Interviewer: The target is a DnaJ domain-containing protein from an Anaerolineae bacterium: MLQDAKLDIAYKQLGLTRDAVEDDVKSAFRKLARECHPDVSHLPKEEAEHRFRAIIEAYTYIRTTNGW

The starting nanobody is: QVQLQESGGGLVQAGGSLRLSCAASGRLSEFKILAWFRQTPGKEREFVAAILGIGDVELYADSVKGRLTISRGNAKNTVSLQMNVLKPDDTAVYYCAAKVFIYEGTYRYWGQGTQVTVSS

A model of the two together, with the target as the first chain:
């Protein structure tokens, strides 16, 4: 299904698979946010912003899809 | 339409503690990031700490990790900065700042600042 493919992509963006539990998803998101956020990241600003946007979109999609 | 007001600044000896608060008026639910910056005369404003609206992720500048803690306050529409083991280098005007959209490149709203002075 299209929803399954988008969900798989979102989990992959967080370095996870679909069998990850809610706490694993939250932990992965928090770790990546601390690494990628432009105010704290050692990455070039444009790259940090791009990565940060991607993890926010992935986390948001997972939360809404699972009803968290 | 949105205003940020800092409080809690003051004079403290090195090794001491202070707790800063920032009260937001208006539509706080619109803010996706709340942050603290600081500035010494003649220098650019420096990021200190932020808290994200999503996931309540706390971010800290390397220079303050382990000594400063950002949190949402008990009162509605507040954010706090607990400052421990203060050093003379922490002397600055501390500003509360906010972004409405988490992807914004700049902080749109700023408070007036509160002075923190750490004496030797």
């Amino acid at each position: 299904m299209l929803q399954d493919a988008k969900l798989d992509i979102a989990y992959k963006q967080l370095g996870l698979t679909r069998d990850a539990v809610e706490d694993d998803v939250k932990s992965a998101f928090r770790k990546l946010a601390r690494e990628c956020h432009p105010d704290v990241s050692h990455l070039p600003k444009e790259e940090a912003e791009h990565r940060f946007r991607a993890i926010i979109e992935a986390y948001t999609y997972i939360r809404t899809t699972n009803g968290w | 339409q949105v205003q940020l007001q800092e409080s809690g600044g003051g004079l403290v000896q090195a090794g001491g503690s202070l707790r800063l608060s920032c009260a937001a008026s208006g539509r706080l639910s619109e803010f996706k990031i709340l942050a603290w910056f600081r500035q010494t005369p003649g220098k650019e404003r420096e990021f200190v700490a932020a808290i994200l609206g999503i996931g309540d992720v706390e971010l800290y500048a390397d220079s303050v990790k382990g000594r400063l803690t950002i949190s949402r306050g008990n009162a509605k529409n507040t954010v706090s900065l607990q400052m421990n083991v203060l050093k003379p280098d922490d002397t600055a005007v501390y500003y509360c700042a906010a972004k409405v959209f988490i992807y914004e490149g700049t902080y749109r709203y700023w408070g007036q600042g509160t002075q923190v002075t750490v004496s030797s």

Designer: All the structures and binding outcomes here are computed by a model, and none is measured.

Interviewer: Numbering each chain sequentially, the first design has I33T in the binder's CDR1. What happens?

Designer: It is more likely to bind, by the model, and becomes the reference, the best design so far. I33 only grazes the target's H37, and the smaller, more polar threonine has no consistent target contact, so the contacts leave the gain unexplained.

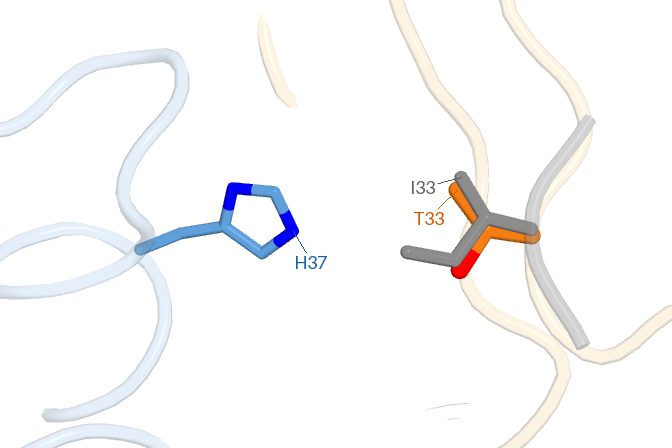
I33T beside the target's H37, with the old side chain in gray, the new one in orange and target residues in blue. In every panel, a dashed line is a polar contact in that particular model; the text follows the consensus of the predictions, so the two can differ.

Interviewer: What about G53S, in CDR2?

Designer: That mutation is predicted to be beneficial and joins I33T in the reference. Neither residue holds a contact with the target, but the neighboring I54 now reaches the target's I56. Serine is less flexible than glycine and may steady the loop.

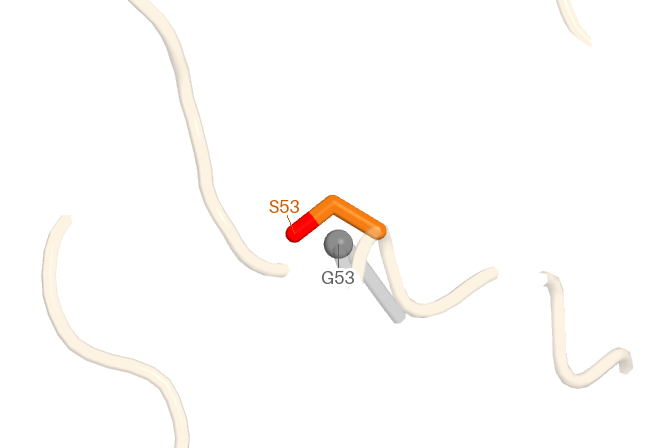
G53S, with no target residue near enough to be drawn.

Interviewer: And L52I, next door?

Designer: The model makes this design less likely to bind, so L52 stays. Both side chains rest against the target's H37 and F52. Isoleucine branches closer to the backbone and may fit those rings less well, though the contacts show no difference.

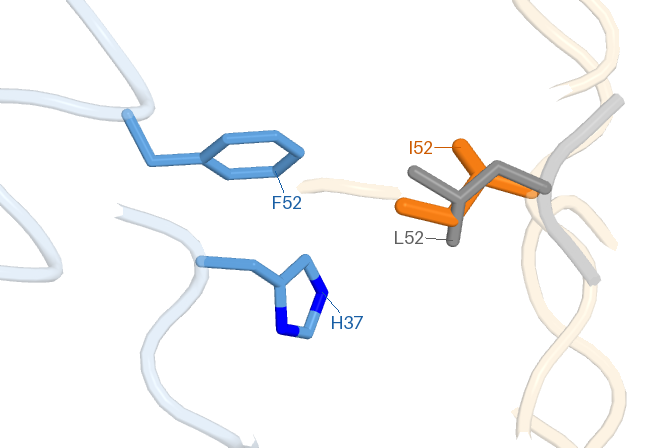
L52I with the target's H37 and F52.

Interviewer: In CDR3, what does Y107H do?

Designer: It is predicted to be strongly deleterious and is dropped. Y107 lies against the target's D39 and hydrogen-bonds to it, while the shorter histidine keeps no steady contact. The pose shifts too: the binder's F31, F101 and G105 find new partners, but I54 and L59 lose some packing, and D56 loses a salt bridge the reference makes to the target's K26. The tyrosine may help hold the whole binder in position.

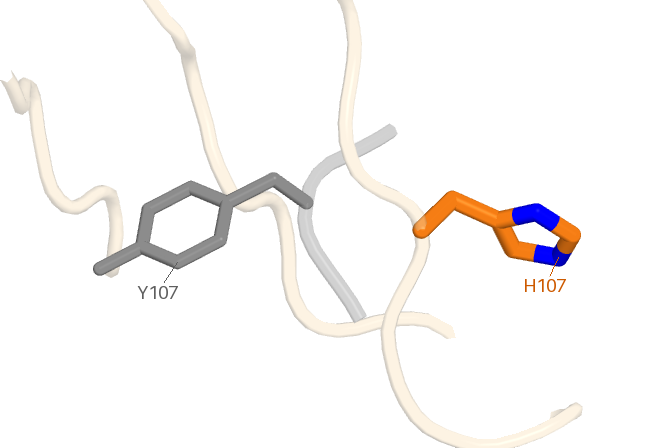
Y107H, with the old binder laid onto the new pose and no target residue near enough to be drawn.

Interviewer: How does G55K fare in CDR2?

Designer: By the model, it is much less likely to bind. G55 hydrogen-bonds through its backbone to the target's R30, and with lysine the binder cannot be placed reliably. A long side chain may crowd this spot, and a positive charge could also be unwelcome near the target's K26 and R30. Glycine stays.

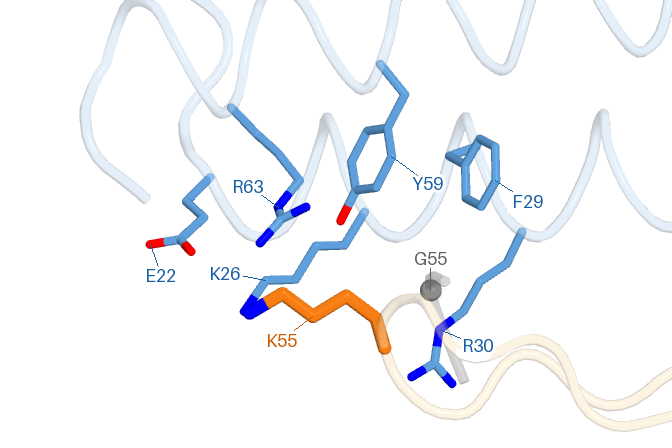
G55K with the target's E22, K26, F29, R30, Y59 and R63.

Interviewer: Further along that loop, L59Q?

Designer: The prediction is strongly deleterious, and the reference stands. L59 nestles against the target's R34, H37 and V40, whereas the glutamine design has no dependable pose. Glutamine is similar in size but polar, which suggests this patch needs a hydrophobic partner.

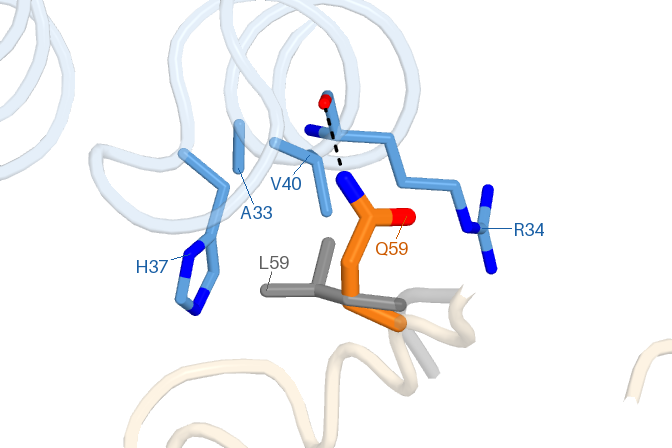
L59Q with the target's A33, R34, H37 and V40.

Interviewer: Suppose G55W comes together with Y103F in CDR3.

Designer: The pair is much less likely to bind, by the model, and neither is kept. F103 touches the target's R53 and I56 just as tyrosine does. W55 retains the backbone bond to R30 and covers the target's F29, I56 and Y59, but the binder's I54 loses exactly those partners. Tryptophan appears to displace its neighbor, although the two mutations' effects cannot be separated.

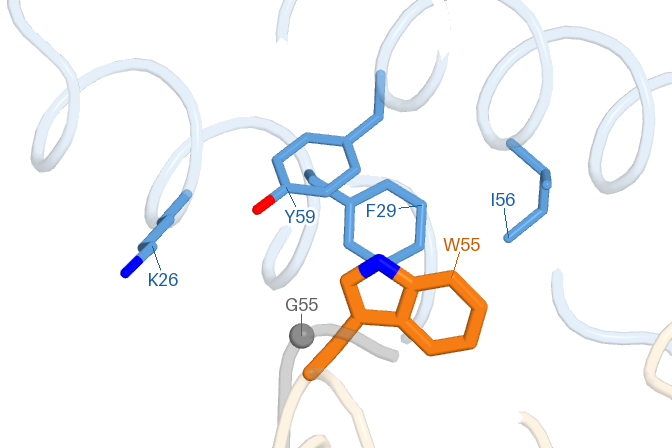
G55W with the target's K26, F29, I56 and Y59.

Interviewer: What about I102V with Y103E, both in CDR3?

Designer: Together they are predicted to be neutral, so the reference is unchanged. Valine preserves isoleucine's packing against the target's F52 and I56. Glutamate gives up tyrosine's contact with I56 and only brushes the target's R53, with no salt bridge despite their opposite charges. An aromatic ring at 103 seems dispensable, at least alongside V102.

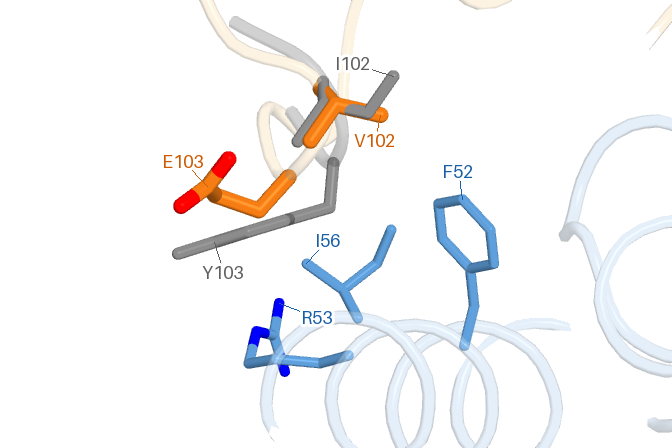
I102V and Y103E with the target's F52, R53 and I56.

Interviewer: And L59K combined with I102L?

Designer: This design is far less likely to bind, by the model, and is set aside. It yields no trustworthy pose to compare with L59's packing on the target's R34, H37 and V40, or I102's on F52 and I56. A charged residue failing to replace L59 would fit the glutamine result, but I102L may contribute.

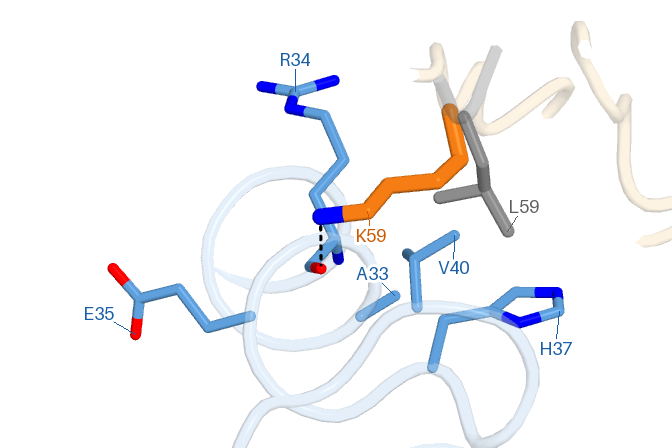
L59K with the target's A33, R34, E35, H37 and V40.

Interviewer: How about I54W in CDR2 with I102M?

Designer: The combination is predicted to be strongly deleterious, so both isoleucines stay. W54 keeps the target's I56 and Y59 and reaches T60 and R63, but leaves F29. M102 holds I56 and loses F52. The binder's Y103 picks up the target's E57, while its D56 loses both the salt bridge to K26 and the backbone bond to R30. The large indole may push CDR2 out of place, though methionine could share the blame.

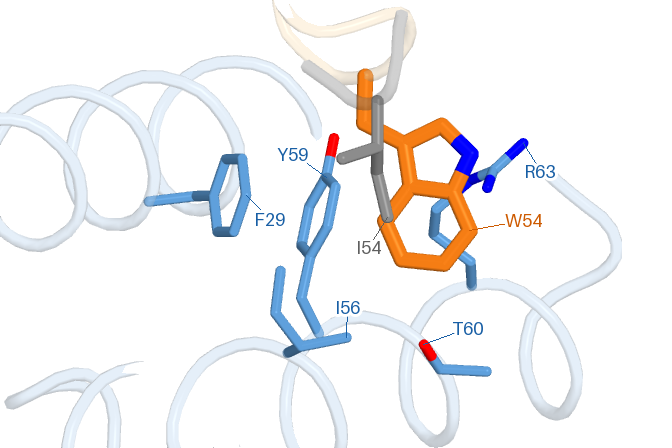
I54W with the target's F29, I56, Y59, T60 and R63.

Interviewer: What does Y107F do on its own?

Designer: It leaves the binder less likely to bind, by the model, and is not kept. Removing just the hydroxyl removes the hydrogen bond to the target's D39, and the remaining ring hardly touches that residue. With the histidine result, this suggests D39 favors a donor held at tyrosine's reach.

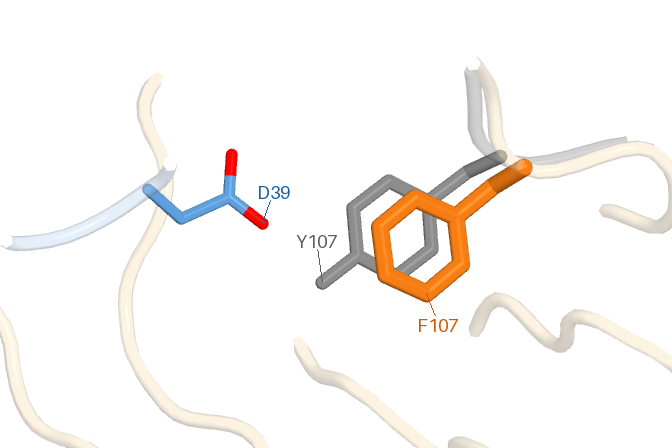
Y107F with the target's D39.

Interviewer: And I54V alone?

Designer: Neutral is the prediction, and the reference keeps isoleucine. Valine meets the same target residues, F29, I56 and Y59. Both side chains are hydrophobic and branch near the backbone, and isoleucine's extra carbon apparently adds little.

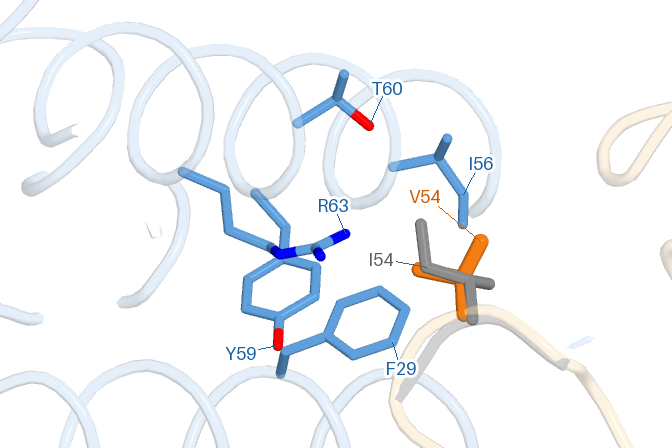
I54V with the target's F29, I56, Y59, T60 and R63.

Interviewer: Staying in CDR2, what about I54L with V57P?

Designer: The model finds that design much less likely to bind, and it is discarded. Both positions keep their target partners: F29, I56 and Y59 for L54, and F29, R30 and A33 for P57. The binder's E58 even gains salt bridges to R30 and R34, plus a backbone bond to R34. However, its D56 loses the target's K26, and L59 loses V40. Proline's constrained backbone or leucine's different branching may reshape the loop in a way the new bonds cannot offset.

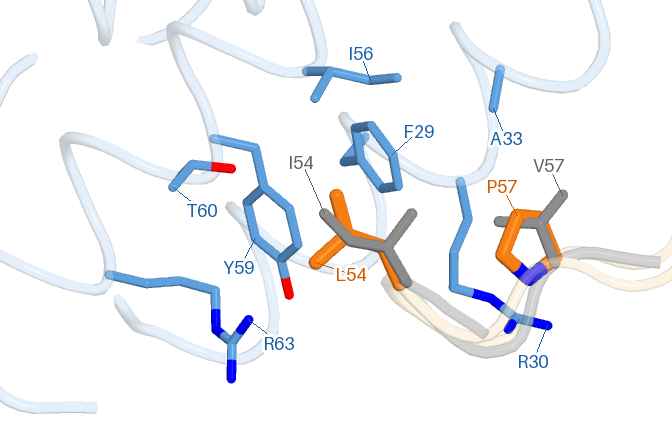
I54L and V57P with the target's F29, R30, A33, I56, Y59, T60 and R63.

Interviewer: What happens with E30I in CDR1 and Y103L?

Designer: They are predicted to be beneficial, and both enter the reference. The binder's residue 30 has no consistent target contact before or after. L103 keeps tyrosine's contacts with the target's R53 and I56 and adds F52. Leucine may fit better into the hydrophobic patch beside the binder's I102, but neither mutation appears alone, so the credit is shared.

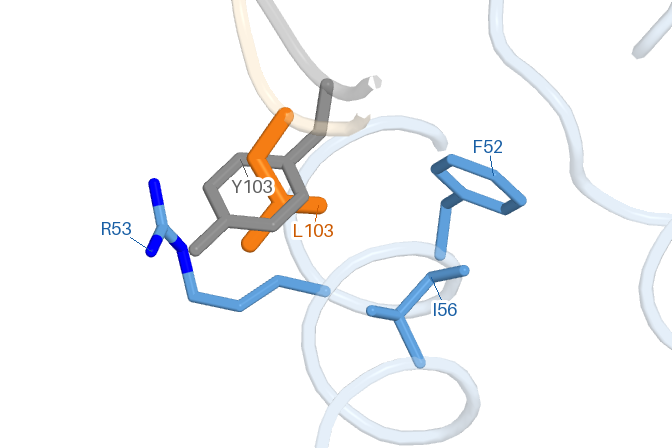
Y103L with the target's F52, R53 and I56.

Interviewer: And G55R with Y107R?

Designer: By the model, this design is far less likely to bind, so the reference holds. No reliable pose emerges to show what becomes of G55's backbone bond to the target's R30 or Y107's bond to D39. Arginine could in principle pair with D39, but both positions have already proved sensitive to replacement, and either mutation could be responsible.

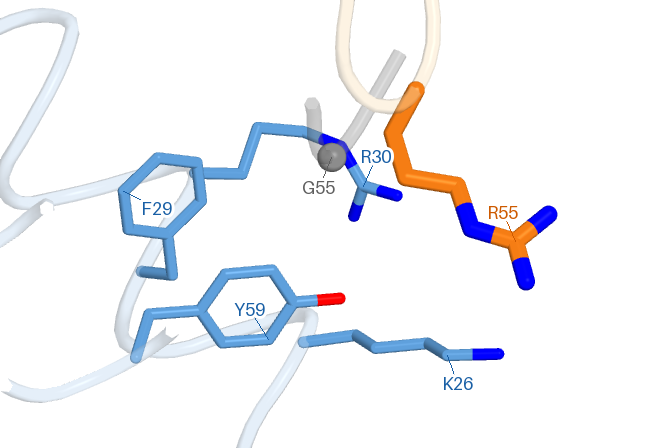
G55R with the target's K26, F29, R30 and Y59.

Interviewer: What about V100L in CDR3?

Designer: It is predicted to be neutral and is not carried forward. Neither side chain has a lasting contact with the target, which plausibly explains why this modest hydrophobic swap matters little.

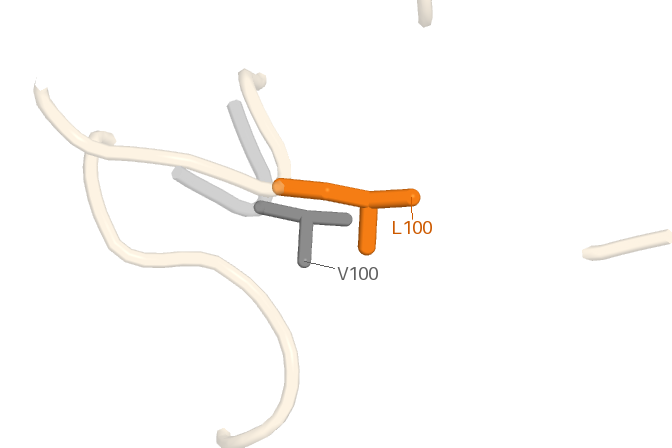
V100L, with no target residue near enough to be drawn.

Interviewer: Which design comes out best overall?

Designer: The one carrying E30I, I33T, G53S and Y103L. By the model, it is far more likely to bind than the start, and its interface is confidently predicted. Its sequence is: QVQLQESGGGLVQAGGSLRLSCAASGRLSIFKTLAWFRQTPGKEREFVAAILSIGDVELYADSVKGRLTISRGNAKNTVSLQMNVLKPDDTAVYYCAAKVFILEGTYRYWGQGTQVTVSS

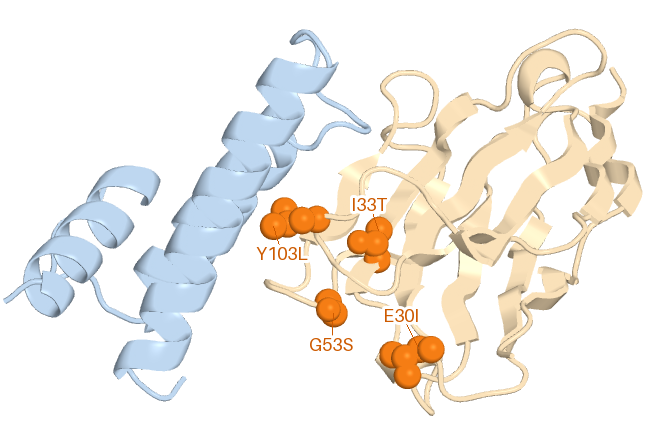
The whole final complex, with the target in pale blue, the binder in pale orange and side chains that differ from the start as orange spheres.

Interviewer: So what does this target want from a binder?

Designer: The predictions favor compact hydrophobic side chains against its helices. In CDR2, that means isoleucine or valine at 54 for the target's F29, I56 and Y59, valine at 57 for F29, R30 and A33, leucine at 52 for H37 and F52, and leucine at 59 for R34, H37 and V40. In CDR3, I102 and L103 together cover the target's F52, R53 and I56.

Polar anchors complete the modelled interface. The binder's G55 and D56 make backbone hydrogen bonds to the target's R30, and D56 pairs with K26. Y107 offers its hydroxyl to the target's D39, while framework F47 rests against D39 and V40. Small polar residues at binder positions 33 and 53 are favored even without direct contact.

The predictions argue against large side chains at 55, polar or charged ones at 59, isoleucine at 52 and any loss of the tyrosine at 107. Tryptophan or leucine at 54 and proline at 57 are suspect, though seen only in pairs. New contacts are a poor guide when they come at the cost of the existing anchors.